# Editing an antibody against a Moraxella plasmid stabilization protein

The target, a plasmid stabilization protein from Moraxella: MSTHSVYGVIYTQTAQDDLEQIALFYAQTADLTVVELILGRIDSAVMTLEQMPRRCQAVQFDTKGRDIRKLSIPKTPIIAYFEIIQQTVYILKIEHGKADQRHLFEYL

The starting antibody Fv, with heavy (H:) and light (L:) chains each numbered sequentially: VH: QVQLQQSGAELVKPGASVKISCKASGVSRRYTITNWVKQRPGKGLEWIGQIFQQYGLTNYNGKFKGKATLTADKSSSTAYMQLSSLSSEDSAVYFCARGDEKNDATDLAYWGQGTSVTVSS VL: DIQMTQTTSSLSASLGDRVTISCRASQDVSKRLNWYQQKPDGTVKLLIYYANKLQSGVPSRFSGSGSGTDYSLTISNLEQEDIATYFCQQYTSNKLTFGGGTKLEIK

Predicted complex (target, then binder):
Amino acid sequence: MSTHSVYGVIYTQTAQDDLEQIALFYAQTADLTVVELILGRIDSAVMTLEQMPRRCQAVQFDTKGRDIRKLSIPKTPIIAYFEIIQQTVYILKIEHGKADQRHLFEYL
Amino acid sequence: QVQLQQSGAELVKPGASVKISCKASGVSRRYTITNWVKQRPGKGLEWIGQIFQQYGLTNYNGKFKGKATLTADKSSSTAYMQLSSLSSEDSAVYFCARGDEKNDATDLAYWGQGTSVTVSS
Amino acid sequence: DIQMTQTTSSLSASLGDRVTISCRASQDVSKRLNWYQQKPDGTVKLLIYYANKLQSGVPSRFSGSGSGTDYSLTISNLEQEDIATYFCQQYTSNKLTFGGGTKLEIK
Repeated sequence: MSTHSVYGVIYTQTAQDDLEQIALFYAQTADLTVVELILGRIDSAVMTLEQMPRRCQAVQFDTKGRDIRKLSIPKTPIIAYFEIIQQTVYILKIEHGKADQRHLFEYL
Repeated sequence: QVQLQQSGAELVKPGASVKISCKASGVSRRYTITNWVKQRPGKGLEWIGQIFQQYGLTNYNGKFKGKATLTADKSSSTAYMQLSSLSSEDSAVYFCARGDEKNDATDLAYWGQGTSVTVSS
Repeated sequence: DIQMTQTTSSLSASLGDRVTISCRASQDVSKRLNWYQQKPDGTVKLLIYYANKLQSGVPSRFSGSGSGTDYSLTISNLEQEDIATYFCQQYTSNKLTFGGGTKLEIK
């Protein structure tokens, strides 16, 4: 019998603040369509962590004993950092690239 | 499939204000933009503005600044447009519309049914 | 602001005809152009996005073409349900602009 664990996914306050700052950045340097697409890609990718989140590579910098992993957000320069505690994925930090990202979208 | 349901027709006097709602149902995404479009009887389509609902970020057609105010309720997937200081020129059908993420949200793939606003003397 | 001009406001054609509707932008929109159909009952439907991409569920007799400032919507094998008004719309800047529309009638 095969069972698959389903994890909760929670954005920490820091990650929620990061999302808002990313939205403000792209609203100023591009437009609201880019904001929608970037944040949508982040959320879609982060929600895949409900399944097998340990598939993601652990970070290589010193985490003081924490098992912190990273998720590259497809078709963006953005990385989400997370930690798994029991059956919950905590999104700790979301780091974005710089400047206008319109070239990442085919029809913009 | 996303469906956009708008509030009902409005018959109002000059100088009044109205608030039109646009509620999404079906498969809904957490981050979305709602666009608003005006069509006077027998005329073409005119873009009013858009709102990124999660953070209330707006972008207006300059012609409608001061006339239209866009807001959203984060908890209910509902966007609103308020029209102020109504005059006969505001009599029109007003649509809400959203892009399709599969097209990088560069279009208006989903439209509400329209809300008729009639300003009468 | 970018002006979108549909010079032909009304067009009559026969069933089975090939019809072309034109749209001109006041400056280069680089294929950032969509086409919409508005039926007589007022309902609006996306037909074409990014100048020439067919929206899911739209019959293949609709096609788009053009670049720069000049764009066209073509309807081949015209059918009765194609009675509608057709609008182009650009999105190259932080503002959306529609053309004035072309009303299509069947002779």

All structures and binding changes here are computed predictions, not measurements.

## H:Asp104 to Leu

H:Asp104, in CDR-H3, rests against target Leu37. Is a Leu mutant a predicted improvement over the starting design, our first template?

Result: No, it is a large step backward. The leucine meets target Thr33 instead of Leu37, and H:Tyr31 loses target Asp43. With target Arg41 nearby, this spot may suit an acid better than a hydrocarbon.

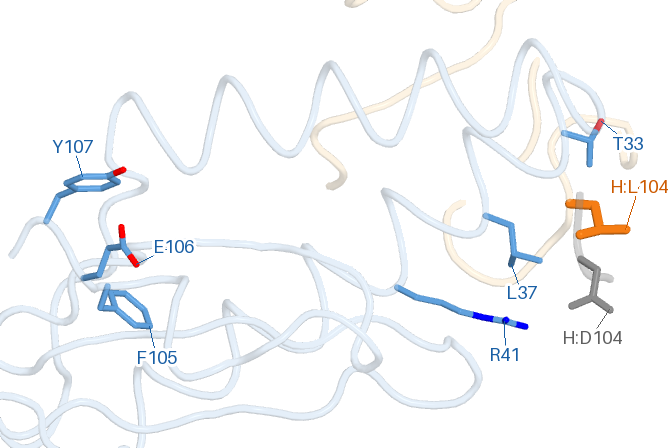
H:Asp104 to Leu near target Thr33, Leu37 and Arg41, with the old side chain gray, the new one orange and target residues blue. Throughout, dashed lines are the polar contacts of just the one model drawn; the text follows the consensus of the predictions, so the two can differ.

## H:Gly99 to Arg and H:Asp104 to Glu

Also in CDR-H3, H:Gly99 makes no steady contact, while H:Asp104 touches target Leu37. Would a mutant with Arg and Glu in their places outcompete the template?

Result: Yes, it is predicted to, and it becomes the template. H:Arg99 forms a salt bridge with target Glu36. H:Glu104 keeps Leu37 and, one carbon longer than aspartate, bridges to target Arg41. Complementary charges probably help, though we cannot divide the credit between the edits.

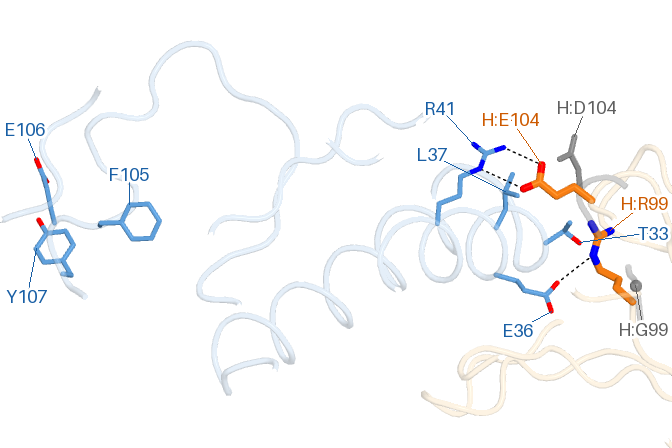
H:Gly99 to Arg and H:Asp104 to Glu, with target Glu36, Leu37 and Arg41.

## H:Tyr31 to Lys

H:Tyr31, in CDR-H1, lies against target Leu39 and Asp43. If lysine here were the only difference from the template, would predicted binding remain the same?

Result: No, it would fall sharply. The lysine only grazes target Glu36 and Leu39, and H:Tyr55 loses target Leu19. No salt bridge to Asp43 appears, and a flexible, charged chain is probably a poor substitute for a broad ring.

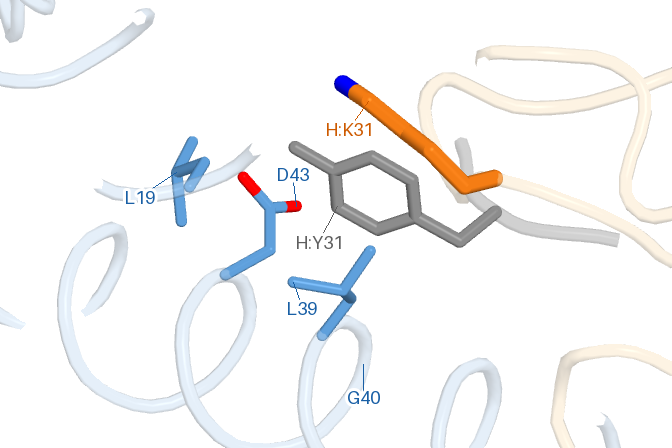
H:Tyr31 to Lys, with target Leu19, Leu39 and Asp43.

## H:Ile33 to Phe

H:Ile33, in CDR-H1, contacts target Leu32 and Glu36, with a backbone hydrogen bond to the latter. What does phenylalanine here do to affinity?

Result: It greatly reduces predicted affinity. The mutant cannot be placed on the target with confidence, so we have no contacts to read. The rigid ring may simply be too large for this space.

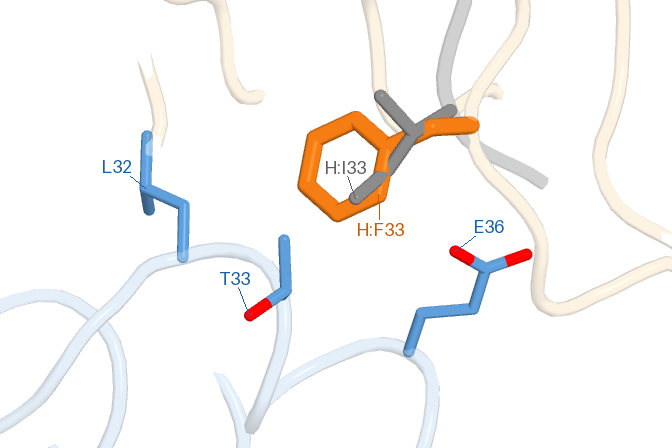
H:Ile33 to Phe, with target Leu32, Thr33 and Glu36.

## H:Phe52 to Leu

H:Phe52, in CDR-H2, spans target Leu32, Val35, Glu36 and Leu39. If leucine went in, would the complex be more or less stable?

Result: About equally stable, by prediction, so the template stays. The leucine retains only Val35, and H:Tyr55 loses target Leu19. The lost contacts cost surprisingly little, perhaps because a nonpolar group against Val35 supplies much of what is needed.

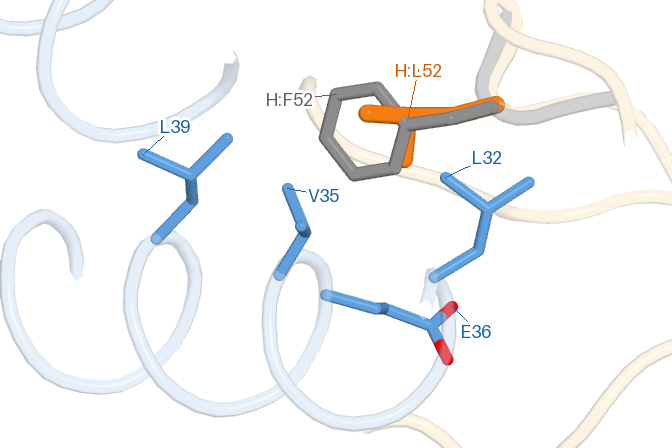
H:Phe52 to Leu, with target Leu32, Val35, Glu36 and Leu39.

## H:Asn59 to Leu

H:Asn59, in CDR-H2, sits against target Leu32. Is the Leu mutant an improvement over the template?

Result: No, predicted binding is far weaker. The new side chain hardly reaches Leu32, so no useful hydrophobic pairing develops. The contacts do not explain so large a loss.

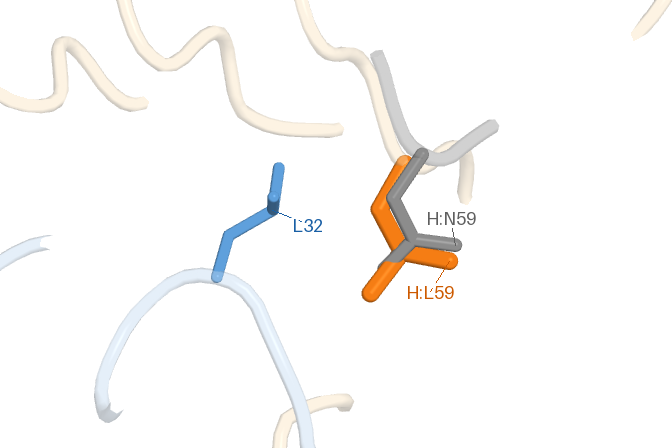
H:Asn59 to Leu, with target Leu32.

## H:Leu57 to Tyr

H:Leu57 is another CDR-H2 residue touching target Leu32. Would a Tyr mutant outcompete the template?

Result: Plausibly not; they are predicted to be evenly matched, and the template stays. The ring keeps Leu32 and adds target Ala23, Leu24 and Ala27, while H:Tyr55 loses target Leu19. That loss may offset the gains: a wider footprint need not be a better one.

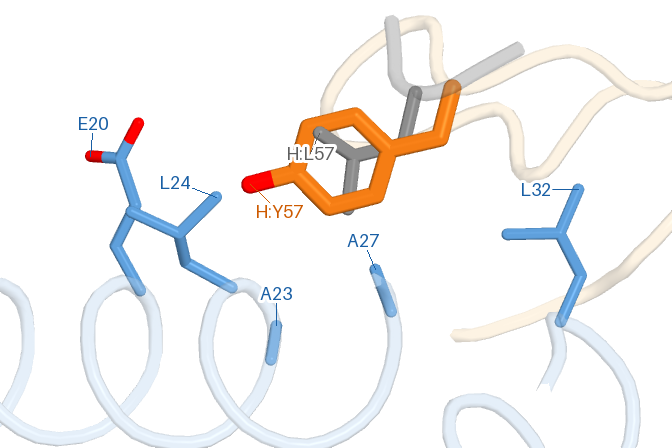
H:Leu57 to Tyr, with target Ala23, Leu24, Ala27 and Leu32.

## H:Arg99 to Leu

H:Arg99 holds the salt bridge to target Glu36. With leucine here as the only difference, would binding remain the same?

Result: No, it is predicted to drop steeply, and no reliable binding arrangement emerges. Leucine can offer a carboxylate neither charge nor a hydrogen bond, so it may leave Glu36 covered but unpartnered.

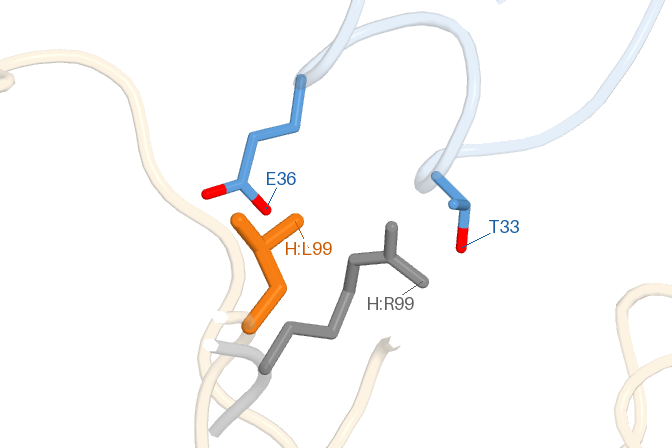
H:Arg99 to Leu, with target Thr33 and Glu36.

## H:Gln50 to Ile

H:Gln50, in CDR-H2, also leans on target Leu32. A basic question: what does isoleucine here do to affinity?

Result: It reduces predicted affinity. The isoleucine still touches Leu32, but H:Ile33 no longer does. Branching close to the backbone may disturb how the surrounding side chains share that leucine.

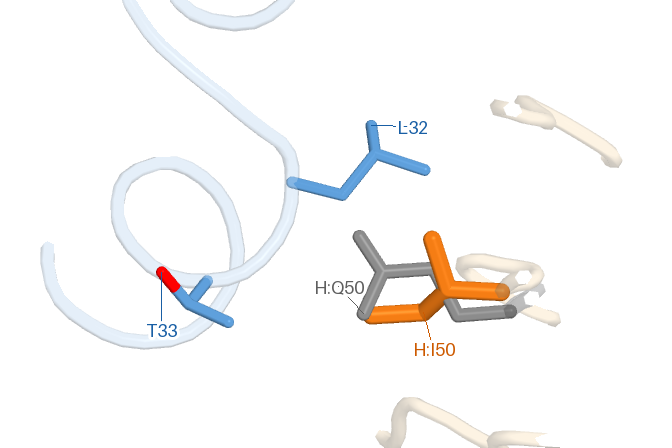
H:Gln50 to Ile, with target Leu32 and Thr33.

## H:Tyr31 to Phe

We return to H:Tyr31, against target Leu39 and Asp43. If phenylalanine went in, removing only the hydroxyl, would the complex be more or less stable?

Result: More stable, by prediction, and this mutant becomes the template. The ring keeps both partners and adds target Leu19, although H:Phe52 loses target Leu32. A fully nonpolar ring probably settles more easily beside Leu19 and Leu39.

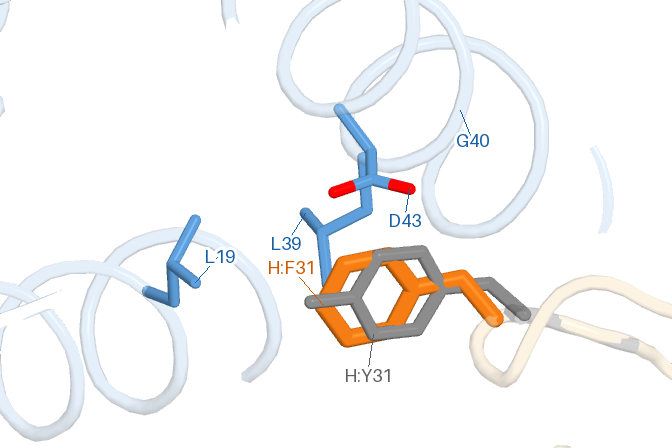
H:Tyr31 to Phe, with target Leu19, Leu39 and Asp43.

## H:Arg30 to His and H:Tyr55 to Glu

H:Arg30, in CDR-H1, just brushes target Tyr11 and Leu19. H:Tyr55, in CDR-H2, covers target Leu19, Glu20 and Ala23 and hydrogen-bonds to the Glu20 backbone. Is a mutant with His and Glu in their places an improvement?

Result: No, it is a major predicted setback, with no dependable model of the complex. Trading a ring for an acid beside Glu20 is a plausible cause, but the histidine could also contribute.

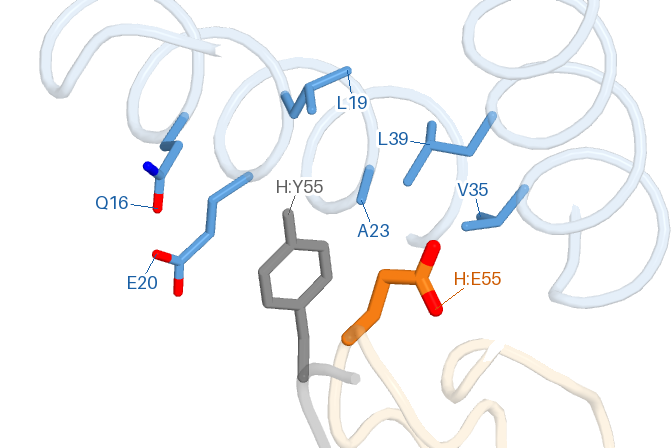
H:Tyr55 to Glu, laid onto the template's pose, with target Leu19, Glu20 and Ala23.

## H:Tyr55 to Asn

Now H:Tyr55 changes alone, with its hold on target Leu19, Glu20 and Ala23 in question. Would a neutral Asn mutant outcompete the template?

Result: No, it is expected to lose by a wide margin. Asparagine only skims Glu20 and Ala23, and the backbone hydrogen bond is gone. A new bond from H:Thr32 to target Glu36 does not compensate. Since no charge is added, the tyrosine's size and reach seem to matter.

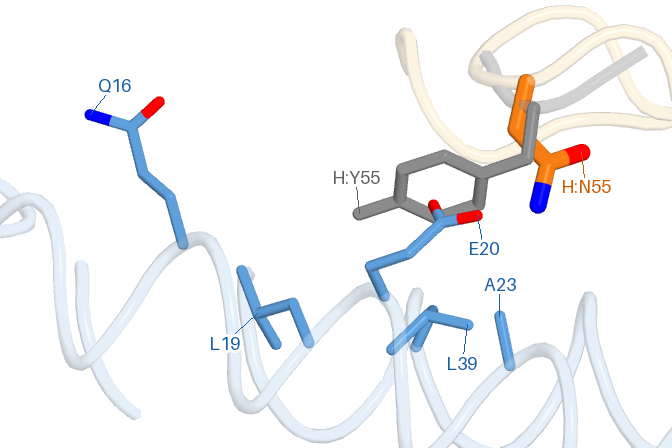
H:Tyr55 to Asn, with target Leu19, Glu20 and Ala23.

## H:Phe52 to Leu and H:Arg99 to Ser

H:Phe52 now contacts target Val35, Glu36 and Leu39, and H:Arg99 pairs with Glu36. If Leu and Ser in their places were the only differences, would binding remain the same?

Result: Yes, predicted binding is about the same, and the template stays. H:Leu52 touches Val35 and Glu36, and H:Ser99 hydrogen-bonds to Glu36. H:Arg30 gains target Asp43, while H:Tyr55 loses its bond to the Glu20 backbone. Set beside the H:Leu99 mutant, this suggests that Glu36 needs a polar partner but not necessarily a charged one, though the second edit complicates the comparison.

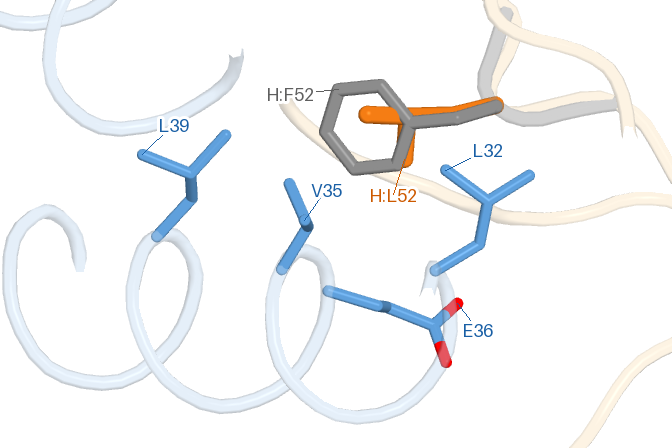
H:Phe52 to Leu in the double mutant, with target Val35, Glu36 and Leu39.

## H:Tyr55 to Asp

H:Tyr55 still lies along target Leu19, Glu20 and Ala23, bonded to the Glu20 backbone. What does aspartate here do to affinity?

Result: It lowers predicted affinity drastically, and the mutant's placement is uncertain. Aspartate is as short as asparagine, so it probably gives up the same surface, and its charge may also repel Glu20.

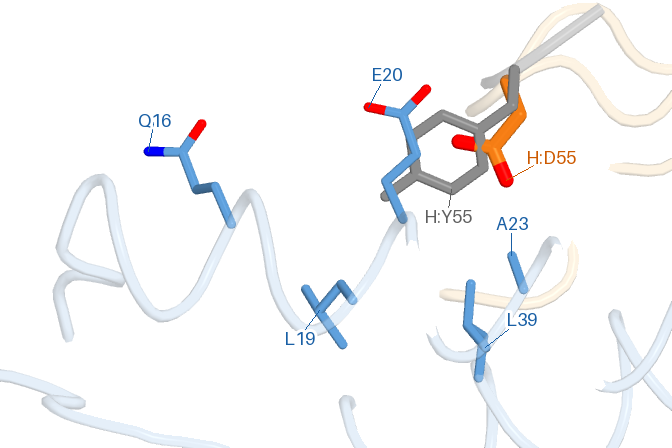
H:Tyr55 to Asp, laid onto the template's pose, with target Leu19, Glu20 and Ala23.

## H:Phe52 to Tyr

H:Phe52 rests on target Val35, Glu36 and Leu39. If tyrosine went in, adding one hydroxyl, would the complex be more or less stable?

Result: Far less stable, by prediction. All three contacts remain, so they do not explain the loss. Given that leucine is tolerated, one inference is that this site accepts a smaller nonpolar group but has no room or partner for a hydroxyl.

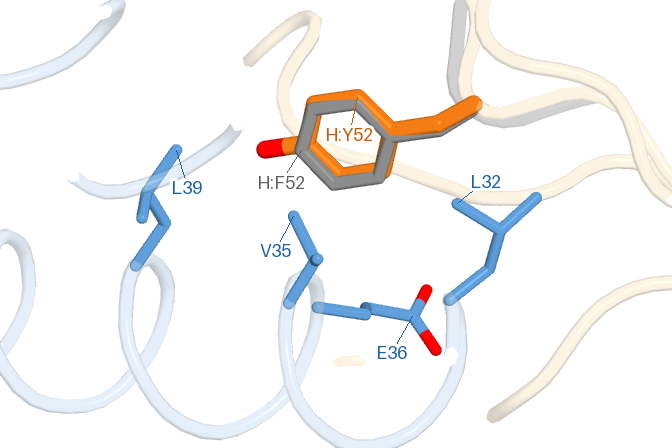
H:Phe52 to Tyr, with target Val35, Glu36 and Leu39.

## H:Phe31 to Val

H:Phe31 reaches target Leu19, Leu39 and Asp43. Is the Val mutant an improvement over the template?

Result: No, it falls far behind in predicted binding. Valine keeps only Leu39. Contacts appear elsewhere, from H:Thr32 to target Glu36, H:Arg99 to target Leu37 and L:Asn94 to target Asp31, without making up the difference. Being nonpolar is apparently not enough here without the span of a ring.

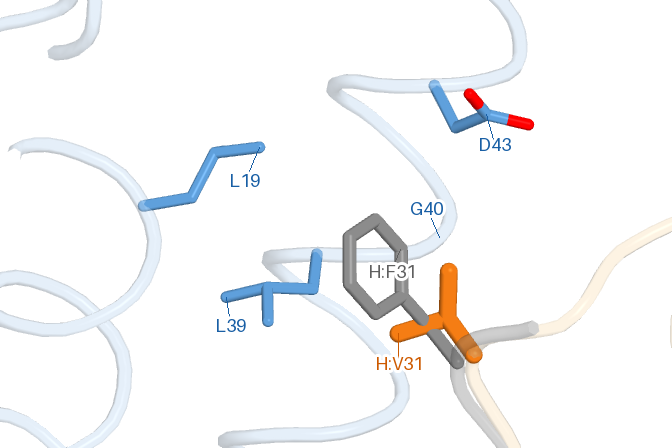
H:Phe31 to Val, with target Leu19, Leu39 and Asp43.

## H:Ile33 to Leu

H:Ile33 touches target Leu32 and Glu36 and bonds to Glu36 through its backbone. Would a mutant with its isomer, leucine, outcompete the template?

Result: Yes, it is predicted to, and the edit is kept. Leucine preserves those interactions and adds target Thr33, while H:Arg99 now nestles against target Glu36 and Leu37. Moving the branch outward probably improves the fit without the bulk of phenylalanine.

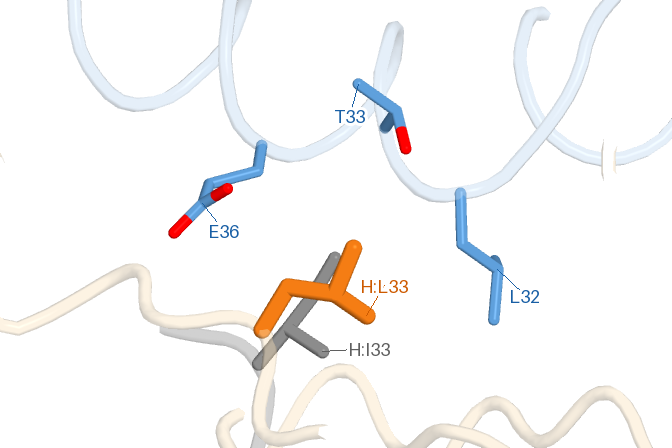
H:Ile33 to Leu, with target Leu32, Thr33 and Glu36.

## The best design

The best design carries H:Tyr31 to Phe, H:Ile33 to Leu, H:Gly99 to Arg and H:Asp104 to Glu. It is predicted to bind far better than the starting design, with a confidently modelled interface.

Its sequence: VH: QVQLQQSGAELVKPGASVKISCKASGVSRRFTLTNWVKQRPGKGLEWIGQIFQQYGLTNYNGKFKGKATLTADKSSSTAYMQLSSLSSEDSAVYFCARRDEKNEATDLAYWGQGTSVTVSS VL: DIQMTQTTSSLSASLGDRVTISCRASQDVSKRLNWYQQKPDGTVKLLIYYANKLQSGVPSRFSGSGSGTDYSLTISNLEQEDIATYFCQQYTSNKLTFGGGTKLEIK

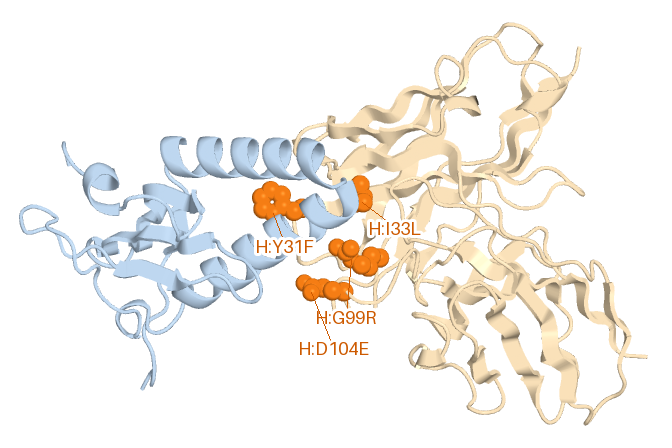
The whole final complex, with the target pale blue, the binder pale orange and side chains that differ from the start as orange spheres.

## What this target wants from a binder

The predictions favor well-fitted nonpolar groups against a mostly helical target surface. At H:31 they prefer phenylalanine, which covers target Leu39 and Asp43, over tyrosine and especially over lysine or valine. At H:33 they prefer leucine against target Leu32, Thr33 and Glu36, and strongly disfavor phenylalanine. H:52, over target Val35, accepts phenylalanine or leucine but not tyrosine. H:55 wants its tyrosine along target Leu19, Glu20 and Ala23, rather than a small polar or acidic residue.

The target's charges call for polar partners. The favored pair is H:Arg99 for target Glu36 and H:Glu104 for target Arg41, and H:Ser99 is tolerated alongside H:Leu52. Leucine is to be avoided at both H:99 and H:104.

Around target Leu32, the predictions favor keeping H:Gln50 and H:Asn59 rather than introducing isoleucine and leucine, while H:57 takes leucine or tyrosine. Contacts from H:Arg29 to target Ser44 and L:Asn94 to target Asp31 complete the modelled interface, though no mutant tests either. Throughout, the predictions favor matching shape and polarity over simply adding contacts or hydrophobic bulk.